# Side-chain fit between a nanobody and an archaeal thioredoxin

The surface this nanobody covers is a largely nonpolar stretch of loops, bordered by helix and strand residues, on a thioredoxin family protein from a Candidatus Bathyarchaeota archaeon. All structures and binding outcomes here come from computation, not measurement.

Target sequence: MGVNSEMNVKVEVIGVSPPCQRCKTTEENAKKAAEKLAPEGINVEITKLNVAAQETISKYGVLASPAIAINGVVKIMGKVPDASVIERLIRQSITS

Starting nanobody sequence: QVQLQESGGGLVQPGGSLRLSCAASGRTFDLVVDSWFRQAPGKEREFVAVAWWDYGATFYADSVQGRFTVSRDDAKNTVYLQMNSLKPEDTAVYYCAIIVTYDGEPAERYWGQGTQVTVSS

Structure prediction before any mutation:
């Protein structure tokens, strides 16, 4: 069970609380991407952040909702990305 | 491309008021978020205020809550920070930052160049 490099990716789905439909769809699409990547040995941990929370603003500054951050870097904001777009962004984060 | 110009800074006595403006020019856009940050000498840039126009929400740093108000004038593509009851600790360079959308394109963030606010007796 040896793993040479970490294939763990942290994805933060950032939106309003309570979530609007765009926020819910973004989370669903992130989950779909994670499910597709799991058989390939890519472990995606999804967490949710409130765009208006002080923690989020301290970490990422002010963002438009919804937003996706991958391994601490905001990749998309202000648009609901398709699951395939999120999958591609996750793959790119591993190769760099 | 969008460019931002802050104005309205200057020297003011404690207890005074200033209204900062952040005027946008260039490409036509839809304003989604506007925010204000400040940086005092020797300190890190800190959050001051935000308005999420698409949700109708605002949020202010604890240090300015009740004293500062964000507003906008859509016709002028200008956002404002009203600063009341100013204190010496409010002295800083103030930056506006906006997030805009274009038809069919992802949201983009733009920063202003900053305007100096000095609160001194």
């Amino acid at each position: 069970m040896g793993v040479n490099s970490e294939m763990n990716v942290k994805v933060e789905v950032i939106g309003v609380s309570p979530p609007c439909q765009r926020c819910k769809t973004t989370e669903e699409n992130a989950k779909k991407a994670a499910e597709k990547l799991a058989p390939e040995g890519i472990n995606v941990e999804i967490t949710k952040l409130n765009v208006a929370a002080q923690e989020t603003i301290s970490k990422y500054g002010v963002l438009a909702s919804p937003a996706i951050a991958i391994n601490g870097v905001v990749k998309i904001m202000g648009k609901v990305p398709d699951a395939s777009v999120i999958e591609r962004l996750i793959r790119q984060s591993i190769t760099s | 491309q969008v460019q931002l110009q802050e104005s309205g800074g200057g020297l003011v006595q404690p207890g005074g008021s200033l209204r900062l403006s952040c005027a946008a020019s260039g490409r036509t856009f839809d304003l989604v978020v506007d925010s204000w940050f400040r940086q005092a000498p020797g300190k890190e840039r800190e959050f001051v205020a935000v308005a999420w126009w698409d949700y109708g929400a605002t949020f202010y740093a604890d240090s300015v809550q009740g004293r500062f108000t964000v507003s906008r004038d859509d016709a002028k593509n200008t956002v404002y920070l009203q600063m009341n009851s100013l204190k010496p600790e409010d002295t800083a360079v103030y930056y506006c930052a906006i997030i805009v959308t274009y038809d069919g394109e992802p949201a983009e963030r733009y920063w202003g160049q900053g305007t100096q606010v000095t609160v001194s007796s």

Numbering is sequential along each chain and follows no antibody scheme. Initially, the binder's Ser35, Phe37, Phe47, Val50 and Ile99 surround target Val62. Binder Trp52 and Tyr55 hydrogen-bond to target Leu63 and Ser65, respectively, while CDR3 reaches target Met77. Each design makes substitutions in the best binder so far, called the incumbent, and is compared with it.

## CDR1, CDR2 and the surface around target Val62

For the binder carrying valine 33 to isoleucine and aspartate 54 to asparagine, predicted association is strongly disfavored relative to the starting design. Val33 in CDR1 rests against target Ala64, while Asp54 in CDR2 has no consistent partner. The variant cannot be placed reliably on the target. Crowding at Ala64 is plausible, but the lost charge may also matter.

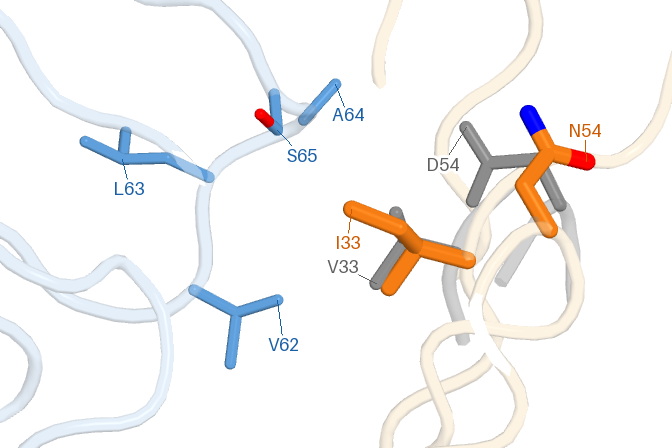
Valine 33 to isoleucine and aspartate 54 to asparagine near target Val62 through Ser65, with old side chains gray, new ones orange and target residues blue. Here and below, any dashes link polar atoms that lie close in one sampled model; the text counts only contacts that most of the models share.

For the variant with aspartate 34 to serine and glutamate 105 to glycine, predicted affinity rises, and it becomes the incumbent. Neither position, in CDR1 and CDR3 respectively, holds a steady target contact before or after, so contacts do not explain the gain. Removing two negative charges or changing loop flexibility could act indirectly.

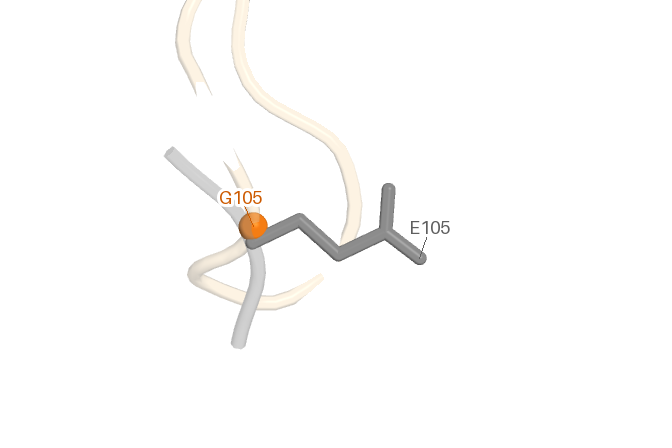
Glutamate 105 to glycine, with no target residue near enough to draw.

Applied together, tyrosine 55 to isoleucine and alanine 57 to valine are predicted to be roughly neutral for binding, and the incumbent stays. In CDR2, Ile55 lies against target Val16 as the tyrosine does, while position 57 remains out of contact. An aliphatic side chain can apparently supply this nonpolar contact in place of a ring.

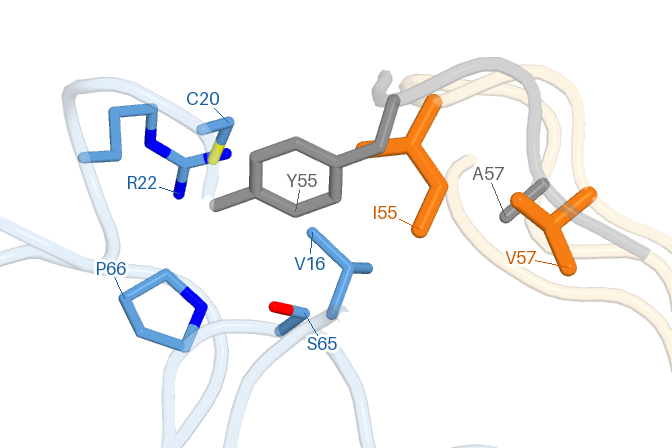
Tyrosine 55 to isoleucine and alanine 57 to valine, with target Val16, Cys20, Arg22, Ser65 and Pro66.

With serine 35 to methionine and alanine 57 to isoleucine, modelled association is less favorable than the incumbent's, and the pair is dropped. Met35 keeps serine's contact with target Val62, Ile57 newly reaches target Val16, and binder Trp52 also meets Val62. However, the binder's framework residues Phe37 and Phe47 lose target Val62 and Ile57, respectively. The added bulk may shift the binder, trading away useful packing.

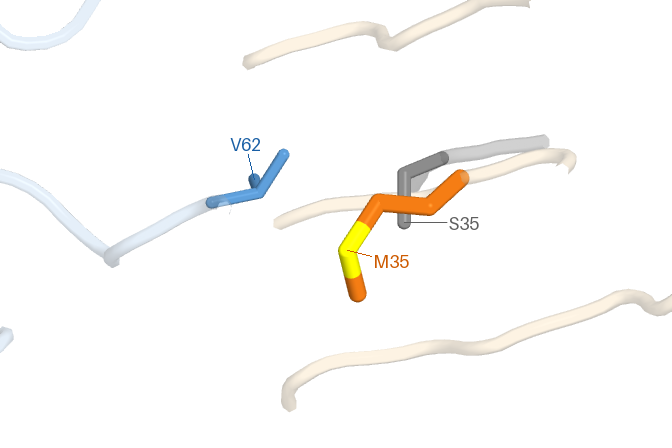
Serine 35 to methionine beside target Val62.

For the design combining valine 50 to leucine and aspartate 54 to glutamate, computed affinity falls sharply. In the incumbent, Val50 of CDR2 presses against target Val62, and Asp54 now forms a salt bridge with target Arg22. No dependable complex emerges for the variant. Both substitutions preserve chemical character while lengthening the side chain, which suggests a problem of geometry at one or both sites.

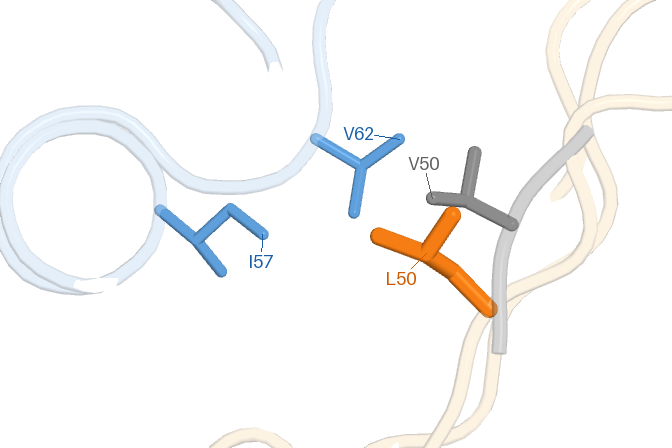
Valine 50 to leucine near target Ile57 and Val62.

Together, valine 33 to glycine and tyrosine 55 to lysine are predicted to be highly detrimental to binding. The original residues cover target Ala64 and Val16, but the variant's position is too uncertain to assign contacts. Glycine removes a packing side chain and lysine brings charge to a nonpolar contact, so either could be responsible.

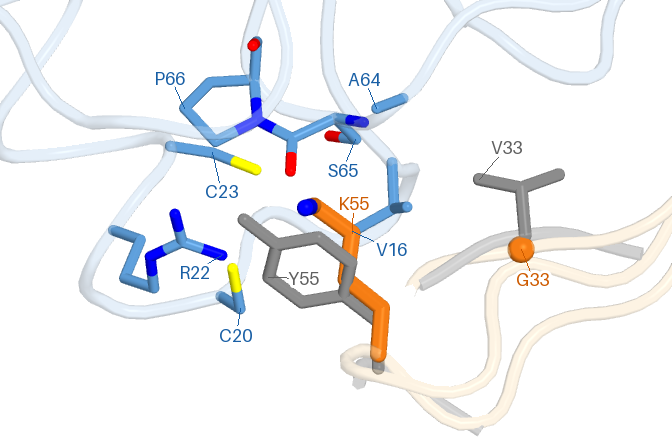
Valine 33 to glycine and tyrosine 55 to lysine, laid onto the earlier design's pose, with target Val16, Cys20, Arg22, Cys23 and Ala64 through Pro66.

For the binder carrying valine 50 to lysine and alanine 107 to serine, predicted association is far less favorable than the incumbent's. Val50 and CDR3's Ala107 ordinarily touch target Val62 and Met77, and the variant has no well-defined binding mode. Burying lysine against Val62 would strip water from a charged group, a likely cost, although serine's contribution cannot be separated.

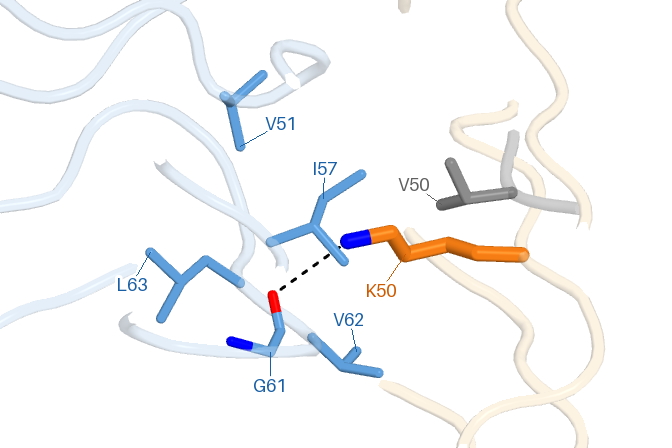
Valine 50 to lysine among target Val51, Ile57, Gly61, Val62 and Leu63.

## The Met77 strand and the adjoining hydrophobic patch

For the alanine 107 to glycine variant, predicted affinity rises, making it the new incumbent. Alanine's packing against target Met77 gives way to a hydrogen bond between the two backbones. Binder Pro106 also gains contact with target Ile76 and Lys79, and binder Arg109 with Met77. This substitution is made alone and so earns the credit. Losing the methyl group probably lets CDR3 settle along the target's strand.

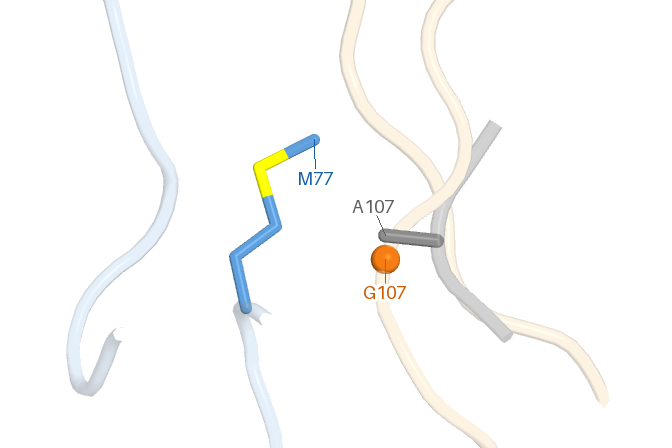
Alanine 107 to glycine beside target Met77.

On its own, valine 50 to isoleucine is predicted to be very harmful to binding. Ile50 still touches target Val62, and binder Arg109 gains packing there, but binder Phe47 loses Val62 and Pro106 loses target Lys79. One extra carbon seems enough to disturb the fit. A tightly limited space would also be consistent with the leucine and lysine designs at this position.

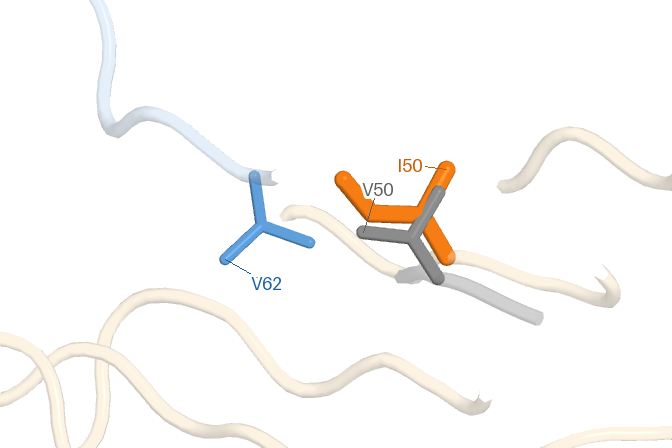
Valine 50 to isoleucine against target Val62.

With isoleucine 99 to leucine and glycine 107 to tyrosine, modelled association is heavily disfavored. In the incumbent's CDR3, Ile99 spans target Val62, Leu63, Ala64 and Met77, and Gly107 bonds to the Met77 backbone. The variant finds no trustworthy placement. Altered branching at 99 or a large ring at 107 could each upset this close arrangement.

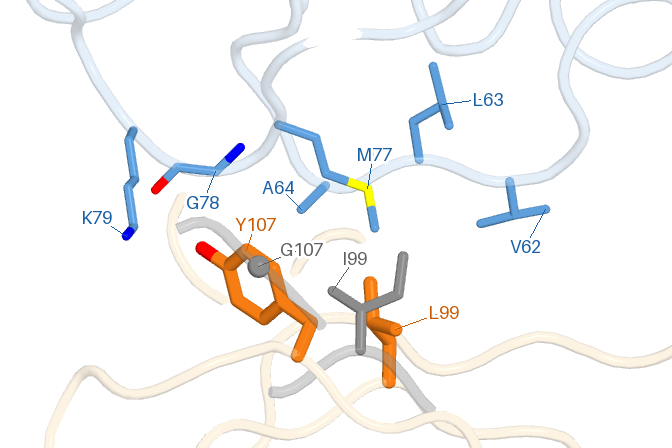
Isoleucine 99 to leucine and glycine 107 to tyrosine, with target Val62 through Ala64 and Met77 through Lys79.

For the design with serine 35 to glutamate and glycine 105 to lysine, computed affinity drops steeply. Ser35 adjoins target Val62, whereas Gly105 only grazes target Gly78 and Lys79. The variant's complex is too uncertain to interpret. A long, charged side chain beside Val62 is the likelier difficulty, given the methionine design, but the lysine may contribute.

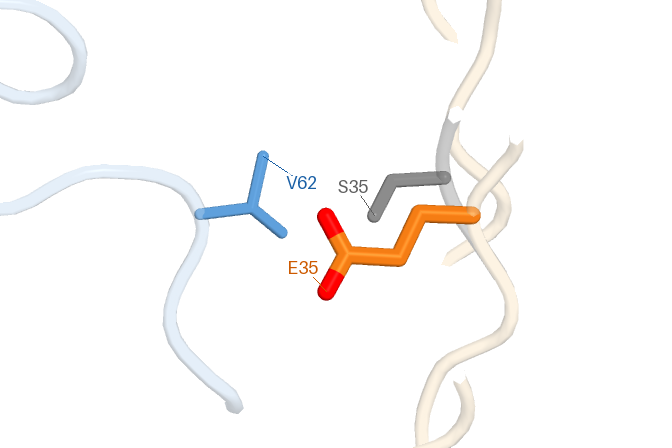
Serine 35 to glutamate next to target Val62.

## The CDR2 rim and the CDR3 loop

Applied to the incumbent, alanine 57 to leucine and tyrosine 102 to phenylalanine are predicted to be strongly beneficial for binding, and both are carried forward. Leu57 brushes target Ala52, where alanine had no steady contact, and binder Tyr55 gains contact with target Cys20. Position 102 in CDR3 has no lasting partner with either ring. These modest changes do not fully explain so large a gain, and neither substitution can claim it alone.

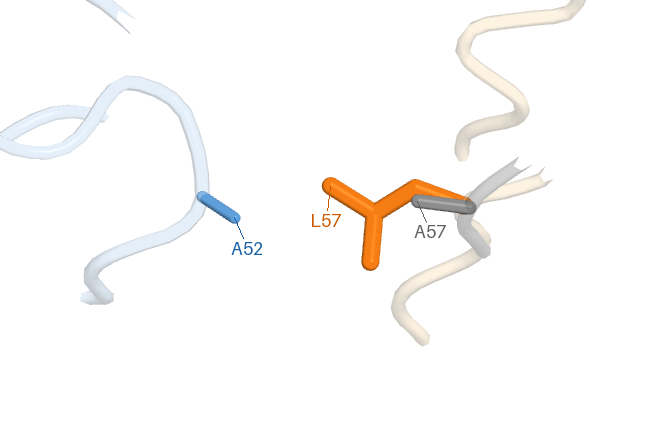
Alanine 57 to leucine near target Ala52.

For the binder carrying glycine 105 to tryptophan, predicted association is disfavored relative to the new incumbent. Glycine skims target Gly78 and Lys79, while tryptophan retains only a faint contact with Lys79. The large ring finds little to cover and may constrain the loop, though the contacts give no firm explanation.

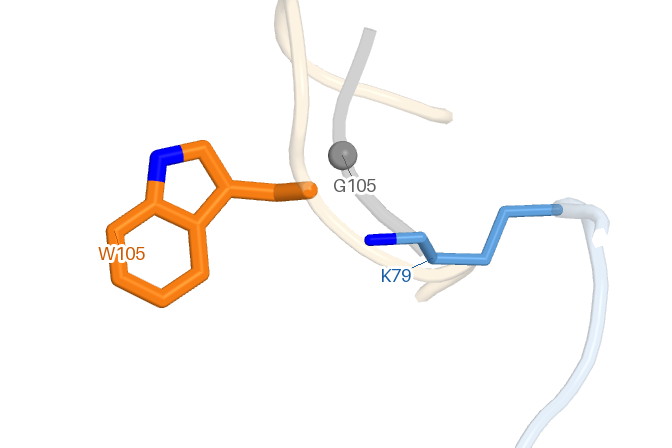
Glycine 105 to tryptophan near target Lys79.

For the variant with threonine 101 to alanine and glycine 104 to phenylalanine, predicted affinity falls. Position 101 loses its light touch on target Gly78, and Phe104, like glycine, scarcely reaches target Lys79. Elsewhere in CDR3, Ile99 loses target Ala64, Pro106 loses Lys79, and Gly107 loses its hydrogen bond to Met77. These peripheral positions seem to influence how the rest of the loop sits.

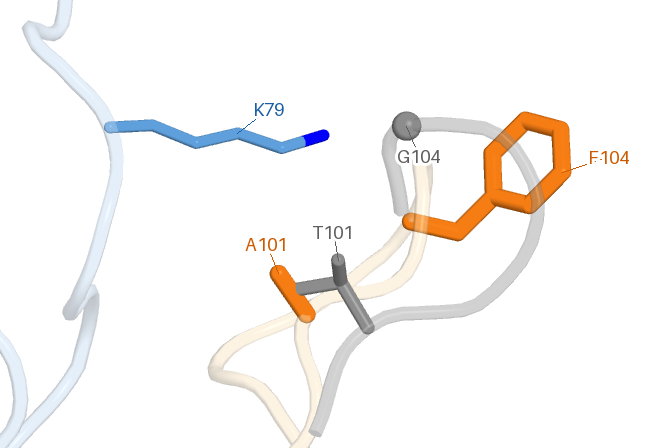
Threonine 101 to alanine and glycine 104 to phenylalanine near target Lys79, with the old binder laid onto the new pose.

Combined, isoleucine 99 to serine and glycine 107 to phenylalanine are predicted to be severely detrimental to binding. Ser99 keeps none of isoleucine's contacts. Phe107 covers target Ala64, Met77 and Gly78 but lacks the backbone hydrogen bond. Binder Pro106 leaves target Ile76 and Lys79, and Arg109 leaves Met77, while binder Phe59 gains target Ala52, Ala53 and Gln54. The new packing apparently cannot make up for what is lost.

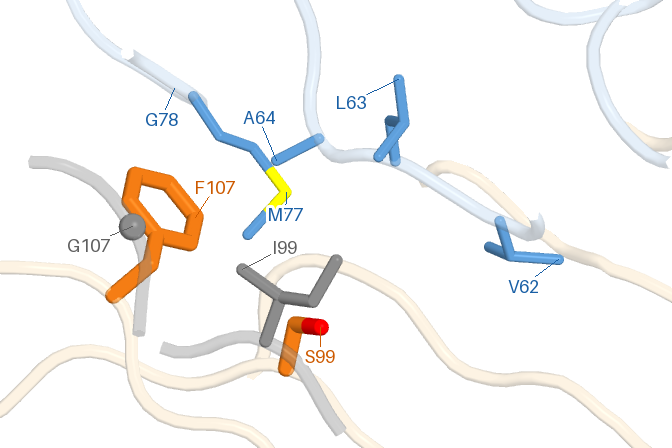
Isoleucine 99 to serine and glycine 107 to phenylalanine, with target Val62, Leu63, Ala64, Met77 and Gly78.

With glycine 105 to arginine and glycine 107 to arginine, modelled association is on par with the incumbent's, and the incumbent is retained. Arg105 makes no steady contact. Arg107 gives up the Met77 backbone bond but lies along target Met77 and Gly78 and hydrogen-bonds to the Gly78 backbone, despite approaching the like-charged target Arg22. Binder Pro106, Arg109 and Phe59 lose and gain the same contacts as in the preceding design. Position 107 can thus accept a large residue, and the contrast points toward the loss of Ile99 as that design's main problem.

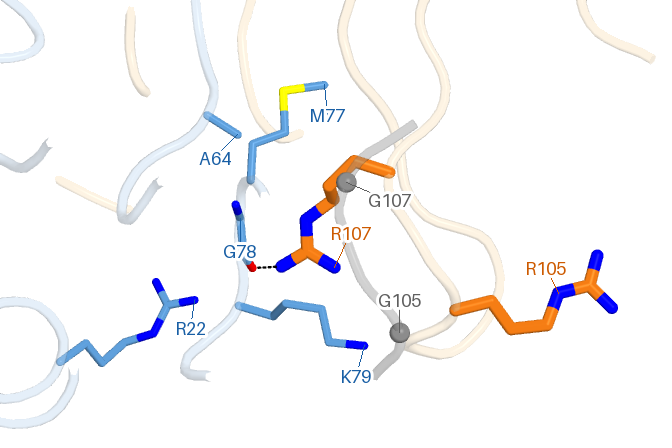
Glycine 105 to arginine and glycine 107 to arginine, with target Arg22, Ala64, Met77, Gly78 and Lys79.

## The whole interface

The best design overall carries aspartate 34 to serine, alanine 57 to leucine, tyrosine 102 to phenylalanine, glutamate 105 to glycine and alanine 107 to glycine. It is predicted to bind far better than the starting nanobody, and its interface is modelled with confidence.

Final nanobody sequence: QVQLQESGGGLVQPGGSLRLSCAASGRTFDLVVSSWFRQAPGKEREFVAVAWWDYGLTFYADSVQGRFTVSRDDAKNTVYLQMNSLKPEDTAVYYCAIIVTFDGGPGERYWGQGTQVTVSS

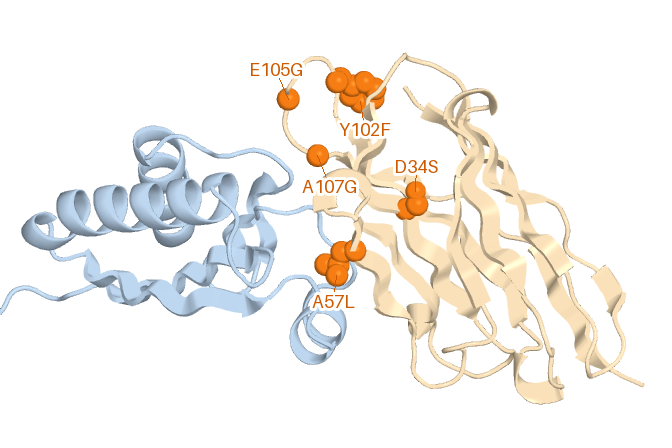
The final complex, with the target pale blue, the binder pale orange and side chains that differ from the start as orange spheres.

## What this target wants

The predictions favor a closely fitted, mostly nonpolar surface around target Val62, built from binder Ser35, Phe37, Phe47, Val50 and Ile99, with Val33 over target Ala64. Valine at 50 has the clearest support, since even isoleucine alone is costly. Paired substitutions suggest keeping position 35 small and uncharged, valine at 33 and isoleucine at 99.

In CDR2, the favored design uses Trp52 to cover target Val51 and Ala52 and bond to the Leu63 backbone. Position 55 appears to need nonpolar surface against target Val16, and tyrosine there also reaches Cys20 and bonds to Ser65. Along the target's strand, glycine at 107 is preferred to alanine and allows backbone pairing with Met77, supported by binder Pro106 and Arg109. Arginine offers a comparable alternative when accompanied by Arg105.

At the margins, the predictions favor Ser34 with Gly105, and Leu57 with Phe102, each established only as a pair. They argue against extra bulk or charge beside target Val62 and against large aromatic residues at binder positions 104 and 105, most clearly at 105.